# Side-chain swaps in a minibinder against a type I restriction-modification specificity protein

A phenylalanine sits at the center of the binding site, projecting from a target helix into a cluster of mostly nonpolar binder side chains. The target is a type I restriction modification DNA specificity domain-containing protein from Bacillaceae, and its partner is a helical minibinder of 82 residues. All structures and binding effects described here come from computation, not from experiment.

Target sequence: MRITKRRGGVKIDEVAIIKVGQNISRIPDDELNNNIFYTFDDLNFDLTHIDDEYVKKNKNSQSDYLTHRGDIVISFVGTKATVITESNQGKLINQNFAKIIIDDSLMDPYYFCYILNEANQIRKQKLMLMQGSTLPKMTPAILKDLHVNLPNLQKQSLIGRAYFNLCKRQYLLKQQSELEEQFFLKLIQKSDVENN

Starting binder sequence: MTMKELNEGIEEAKKLSDEEINEIYREVLENDEAMDYVYKNLGPYIIKVQEESTKSPEASEKFSNVFKGIAVQLQKMIKAAQ

Structure prediction before any mutation:
Amino acid sequence: MRITKRRGGVKIDEVAIIKVGQNISRIPDDELNNNIFYTFDDLNFDLTHIDDEYVKKNKNSQSDYLTHRGDIVISFVGTKATVITESNQGKLINQNFAKIIIDDSLMDPYYFCYILNEANQIRKQKLMLMQGSTLPKMTPAILKDLHVNLPNLQKQSLIGRAYFNLCKRQYLLKQQSELEEQFFLKLIQKSDVENN
Amino acid sequence: MTMKELNEGIEEAKKLSDEEINEIYREVLENDEAMDYVYKNLGPYIIKVQEESTKSPEASEKFSNVFKGIAVQLQKMIKAAQ
Repeated sequence: MRITKRRGGVKIDEVAIIKVGQNISRIPDDELNNNIFYTFDDLNFDLTHIDDEYVKKNKNSQSDYLTHRGDIVISFVGTKATVITESNQGKLINQNFAKIIIDDSLMDPYYFCYILNEANQIRKQKLMLMQGSTLPKMTPAILKDLHVNLPNLQKQSLIGRAYFNLCKRQYLLKQQSELEEQFFLKLIQKSDVENN
Repeated sequence: MTMKELNEGIEEAKKLSDEEINEIYREVLENDEAMDYVYKNLGPYIIKVQEESTKSPEASEKFSNVFKGIAVQLQKMIKAAQ
């Protein structure tokens, strides 16, 4: 009797649909002037500013190129994923980004971002697949071939929440440290002999 | 600002989120008169607390809490002057 074990977990392609953003050359000038584009800075904001209300479903009720709260978006430049916050709704994504539609019975949206951004086994796979390319850039094809081990949804939720809360906490503490520095430097500057 | 007022600011700051504290810092940092007040009234105390701040985790936390307490009280003074 043979027992076959699946190594490396499941492929991303088996648990997610990847919808690449709109090609800018195909957008009418009218739409370009009336829309705000989603940027990498917006992605970093969303990653560090998780909404108070945790999103349980990654469901895009509109098959469009606009961001909606709770959407999963990945940047192919820099290879980073986030969950869209209320602040960054209604922005147009271009071909440097993709929406990721996960099977929410199998995967938590915040956990998905954690594994893409931080998981060591994913990091190793990304390096191996991108080293064989003359343009070391994440692509939809590379993303689909990544493998992940999925714990149960309750554990995924705990890890995903912890990751995004960590990102927010570290961002706030870094800003606070910089503000305290500015405060103390102003006091030093006032004590300088030229204020005498 | 008296040490009593500073301690009250420290206790008030404990009830605020980091986001709220950061906004207070931004507000008070833009007020030159408030910064002059702190320099003239608390300068030597702040320097003493800063010198101790690298010697233990507890002293480091005290330094941070003192700045938060000062910021809270400065915000009140700025609002009262408007």

The central residue is target F183, which forms a hydrophobic patch with L179, F184 and L187, bordered by E180. Target L172, Q175 and Q176 lie toward one end of the site, and K186, K190 and S191 toward the other. Binder helices 2, 3 and 4 cover this surface. Each variant is compared with the parent sequence, meaning the best design up to that point.

## The central patch and its polar border

The first variant is Y25F+Q50G. In the parent sequence, binder Y25 on helix 2 lies against target Q176, L179, E180 and F183, while Q50 on helix 3 rests on target F184. The model predicts impaired binding, and the swaps are dropped. The variant cannot be placed reliably on the target, so its contacts are unknown. Losing the tyrosine hydroxyl, the glutamine side chain or both could matter, but this pair does not separate them.

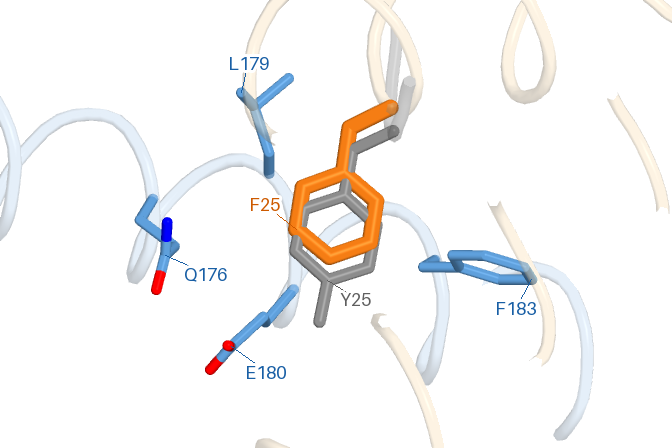
Binder swap Y25F, with the old side chain in gray, the new one in orange and target Q176, L179, E180 and F183 in blue. Only one of the repeated predictions is pictured each time, with dashes for its possible hydrogen bonds; only those that persist from model to model count as bonds in the text.

K68Y replaces a helix 4 lysine that hydrogen-bonds to target Q176. Predicted binding trails that of the parent sequence by a wide margin, so K68 stays. Again, no dependable model of the complex emerges. A rigid aromatic ring may fit poorly where a flexible, positively charged chain lies near target Q176 and E180.

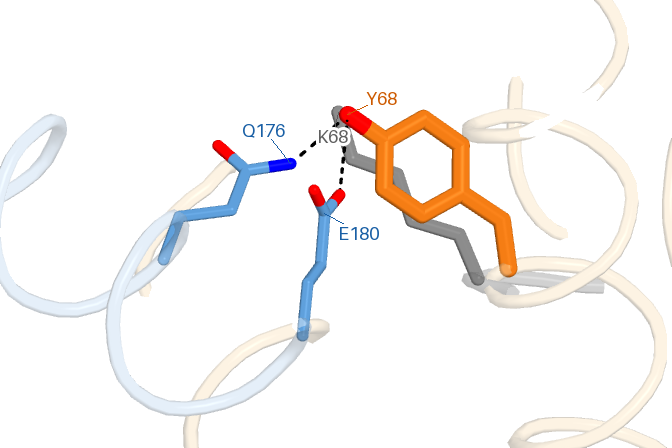
Binder swap K68Y beside target Q176 and E180.

F67L changes a helix 4 phenylalanine that sits against target F183 and F184. Following this swap, the modelled complex shows improved binding, and the variant becomes the parent sequence. L67 touches both target rings and also reaches E180. Elsewhere, binder V28 meets target F183 and D32 forms a salt bridge with target K186, while I46 loses touch with target L187. The smaller leucine probably fits against the aromatic pair more easily than another ring does.

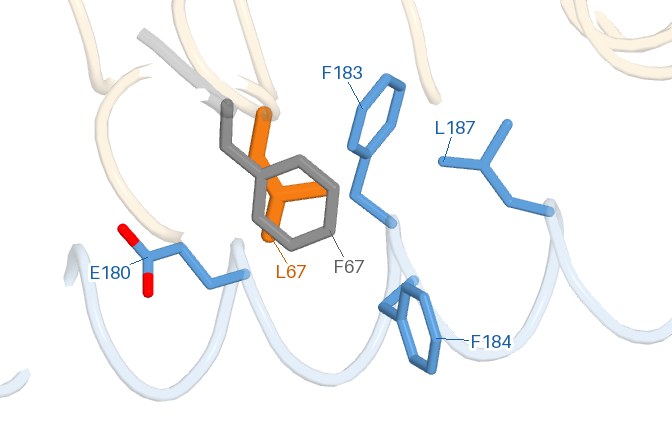
Binder swap F67L with target E180, F183, F184 and L187.

## The ends of the site

D18I+Y39S alters opposite ends of the interface. Binder D18 on helix 2 touches target L172 and hydrogen-bonds to Q176, and Y39 on helix 3 lies against target K190 and S191. With these swaps, predicted binding is enhanced, and both are carried forward. I18 gives up the hydrogen bond but contacts target L172 and L173, while S39 hydrogen-bonds to target S191 and the backbone of L187. Isoleucine plausibly suits the neighboring leucines better than a carboxylate does, although neither swap can be credited alone.

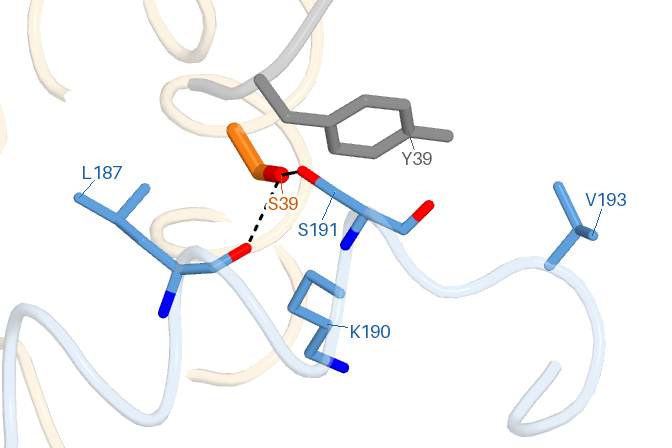
Binder swap Y39S with target L187, K190, S191 and V193.

In R26Y+L74E, the helix 2 arginine being replaced rests on target L179, and the helix 4 leucine on target F183. The computation marks this as probably a neutral change, and the parent sequence stands. Y26 keeps the L179 contact and hydrogen-bonds to target Q175, whereas E74 has no lasting contact with the target. The salt bridge from binder D32 to target K190 also disappears. Gains and losses may cancel, or both positions may simply be tolerant.

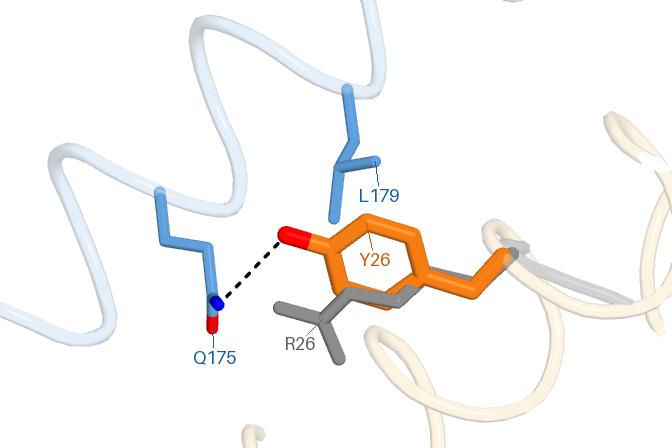
Binder swap R26Y beside target Q175 and L179.

## Around the target's aromatic pair

E27D+Q50D combines a swap at binder E27, which makes no consistent target contact, with one at Q50, which touches target F184. The computed verdict is neutral, and neither swap is kept. D27 remains out of contact, and D50 still touches F184. Shortening these side chains apparently leaves their roles much the same.

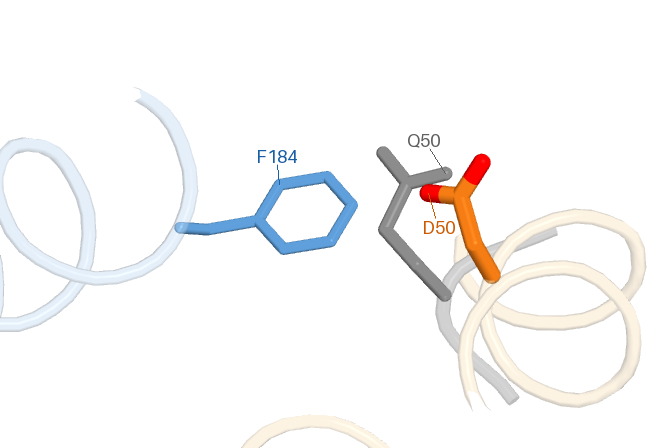
Binder swap Q50D beside target F184.

Q50G+I70A trims binder Q50, which lies on target F184, and I70 on helix 4, which lies on target F183. The model predicts improved binding, making this the new parent sequence. G50 and A70 only graze their respective rings, while binder L67 lies against F184. Removing bulk may let the helices settle more comfortably around the aromatic pair, though the contacts do not establish this. Q50G also appears in the unfavorable first variant, so the partner swap or the surrounding sequence evidently matters.

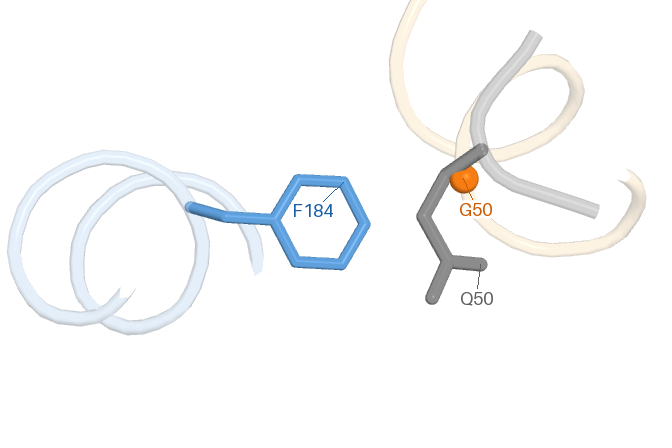
Binder swap Q50G beside target F184.

## Binder helices 2 and 3 along the target helix

R26F replaces an arginine that, in the current parent sequence, hydrogen-bonds to target Q175 and leans on L179. Predicted binding resembles that of the parent sequence, which keeps R26. F26 lies against both target residues, and binder N22 picks up a hydrogen bond to Q175. The arginine's charge therefore seems dispensable when a ring covers the same surface.

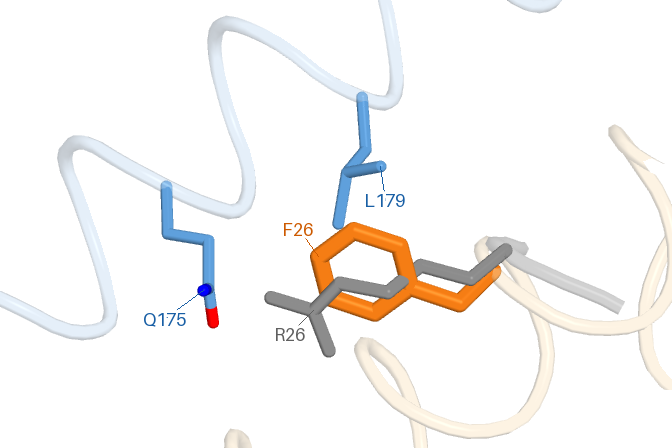
Binder swap R26F beside target Q175 and L179.

Y25F+S39Y removes the hydroxyl from binder Y25, now against target L179, E180 and F183, and replaces S39, which now hydrogen-bonds to the side chain and backbone of target S191. The modelled complex shows essentially unchanged binding, and the pair is set aside. F25 keeps the tyrosine's contacts, and Y39 lies across target L187, K190 and S191. Packing may substitute for hydrogen bonding at position 39. This hints that D18I contributes to the earlier predicted gain, without isolating it.

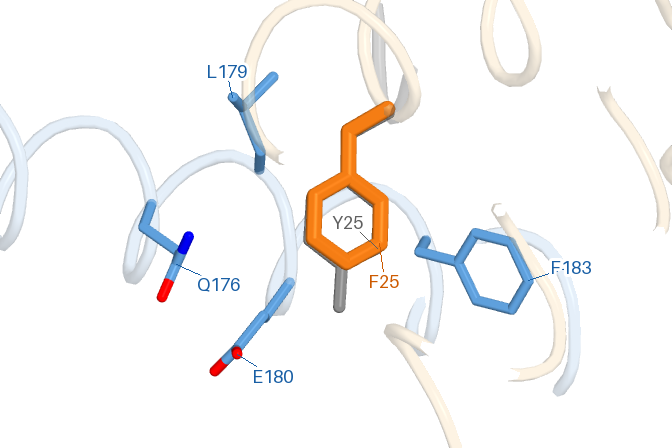
Binder swap Y25F with target Q176, L179, E180 and F183.

Y25F alone changes the same tyrosine over target L179, E180 and F183, leaving S39 in place. Predicted binding is about the same, so Y25 remains. The phenylalanine touches the same residues, and binder K68 regains its hydrogen bond to target Q176. In this background the ring appears sufficient without its hydroxyl, which leaves the first variant's result unexplained.

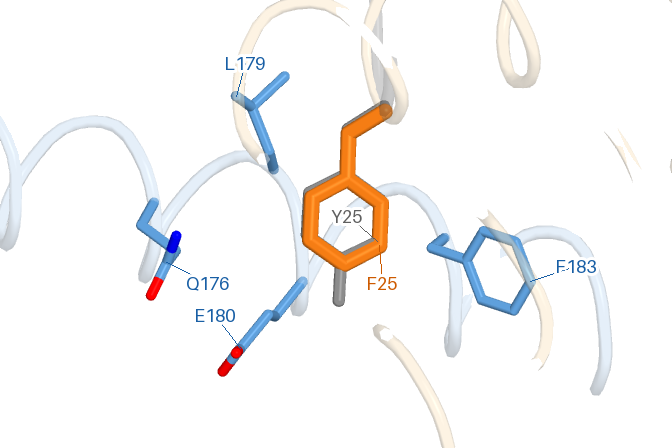
Binder swap Y25F near target Q176, L179, E180 and F183.

N22D+R26M alters successive turns of helix 2. Binder N22 hydrogen-bonds to target Q176 and the backbone of L172 and also touches L179, while R26 bonds to target Q175 and shares the L179 surface. By the computation this is probably a worse binder, and it is not carried forward. D22 bonds to Q175 and Q176 but loses the backbone link, and M26 touches Q175 and L179 without a hydrogen bond. Asparagine can donate a hydrogen bond to a backbone carbonyl, whereas charged aspartate cannot. Since R26F gives up the Q175 bond at no evident cost, N22D is the likelier cause, though methionine may contribute.

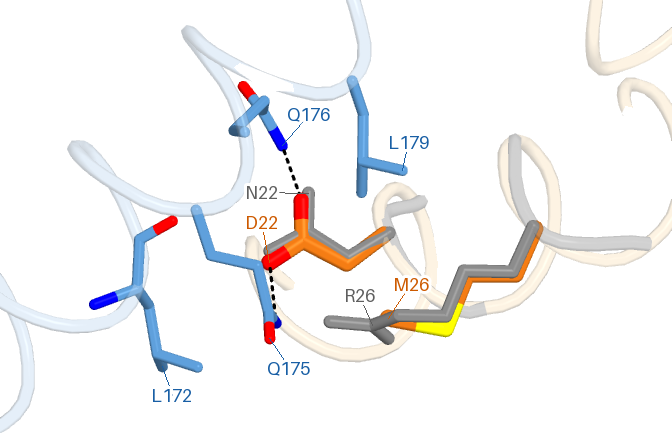
Binder swaps N22D+R26M with target L172, Q175, Q176 and L179.

D36M+G50L lies on helix 3, where D36 forms a salt bridge with target K190 and G50 scarcely reaches target F184. The computed verdict is a loss, leaving the parent sequence in place. M36 makes only marginal contact with K190, and L50 rests on F184. Binder V28, M35 and I47 lose their contacts with target F183, K190 and L187, respectively. The missing charge pair could be responsible, as could a shift caused by the leucine's bulk.

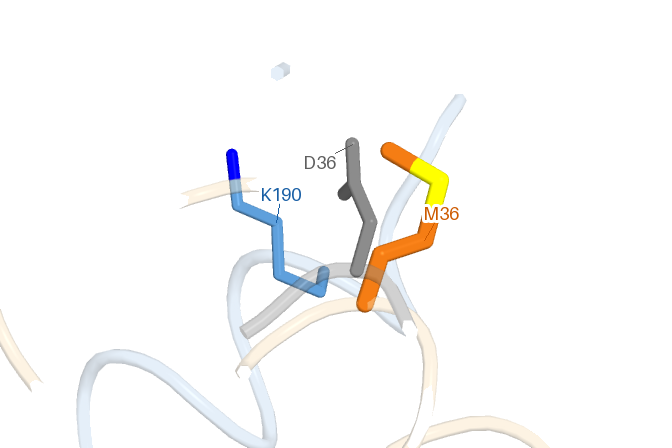
Binder swap D36M beside target K190.

## The binder side chains surrounding target F183

Y25V+M35I replaces binder Y25, which covers target L179, E180 and F183, and M35 on helix 3, which touches target F183, K186 and K190. The model predicts impaired binding, and both swaps are dropped. V25 no longer reaches E180, while I35 keeps the methionine's partners. Hydrogen bonds from binder N22 to target Q176 and from the L29 backbone to target K186 are also lost. Valine may be too small for a space that either aromatic ring fills, although branching at position 35 could also disturb the fit.

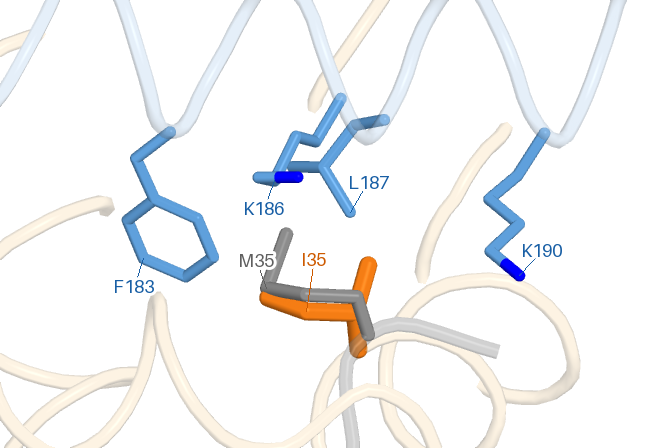
Binder swap M35I with target F183, K186, L187 and K190.

L29I changes a helix 2 leucine that contacts target Q182 and F183 and hydrogen-bonds through its backbone to K186. Predicted binding is similar to that of the parent sequence, so L29 is retained. I29 preserves these interactions and adds contact with target L179. The two isomers probably offer comparable nonpolar surface, and either can make the backbone bond.

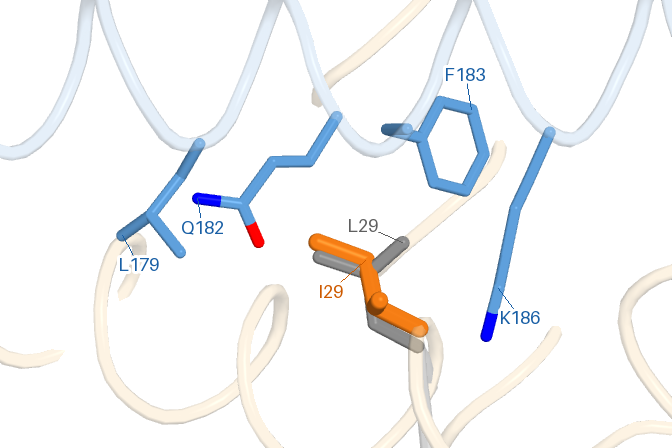
Binder swap L29I with target L179, Q182, F183 and K186.

S64D+L67F lies on helix 4, where S64 hydrogen-bonds to target E180 and L67 sits against target E180, F183 and F184. Following these swaps, the modelled complex shows impaired binding, and neither is adopted. D64 has little contact with E180, and F67 touches the same residues as the leucine, but binder V28 loses contact with F183. Repulsion between the carboxylates is plausible, and L67F reverses a swap that is favorable on its own, so both may contribute.

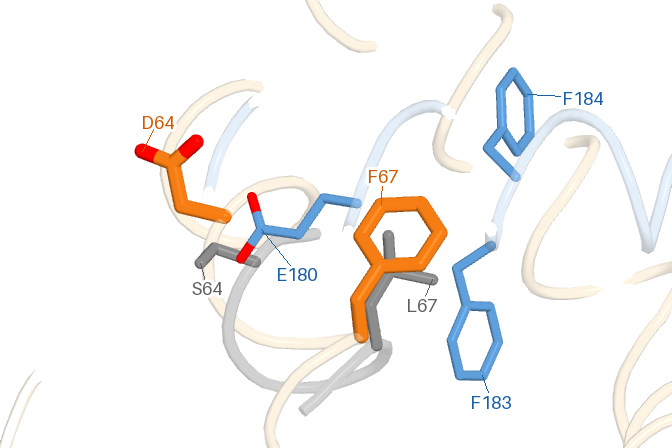
Binder swaps S64D+L67F with target E180, F183 and F184.

## The whole interface

The best design is D18I+Y39S+Q50G+F67L+I70A. It is predicted to bind far better than the starting sequence, and its interface is modelled with confidence.

Final binder sequence: MTMKELNEGIEEAKKLSIEEINEIYREVLENDEAMDYVSKNLGPYIIKVGEESTKSPEASEKFSNVLKGAAVQLQKMIKAAQ

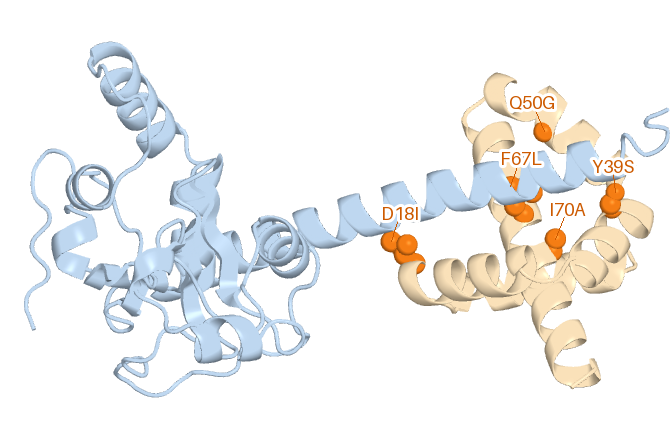
The whole final complex, with the target in pale blue, the binder in pale orange and side chains that differ from the start as orange spheres.

The predictions favor a nonpolar but uncrowded surface around target L179, F183, F184 and L187. The clearest preference is for leucine over phenylalanine at binder position 67. Position 25 accepts tyrosine or phenylalanine, position 29 accepts leucine or isoleucine, and small residues at 50 and 70 are favored as a pair. Binder V28, M35, V38, I46, I47, F63 and L74 complete this surface, though none is varied alone.

Around that core, the favored design matches the local chemistry. Binder I18 lies against target L172 and L173, N22 donates a hydrogen bond to the L172 backbone, S64 bonds to target E180, and acidic D32 and D36 pair with target K190. Binder positions 26 and 39 appear more permissive, with arginine or an aromatic ring at the first and serine or tyrosine at the second.

The predictions argue most strongly against tyrosine in place of binder K68. With less certainty, because the evidence comes from paired swaps, they also disfavor aspartate at 22 or 64, valine at 25 together with isoleucine at 35, and loss of the acid at 36 together with leucine at 50.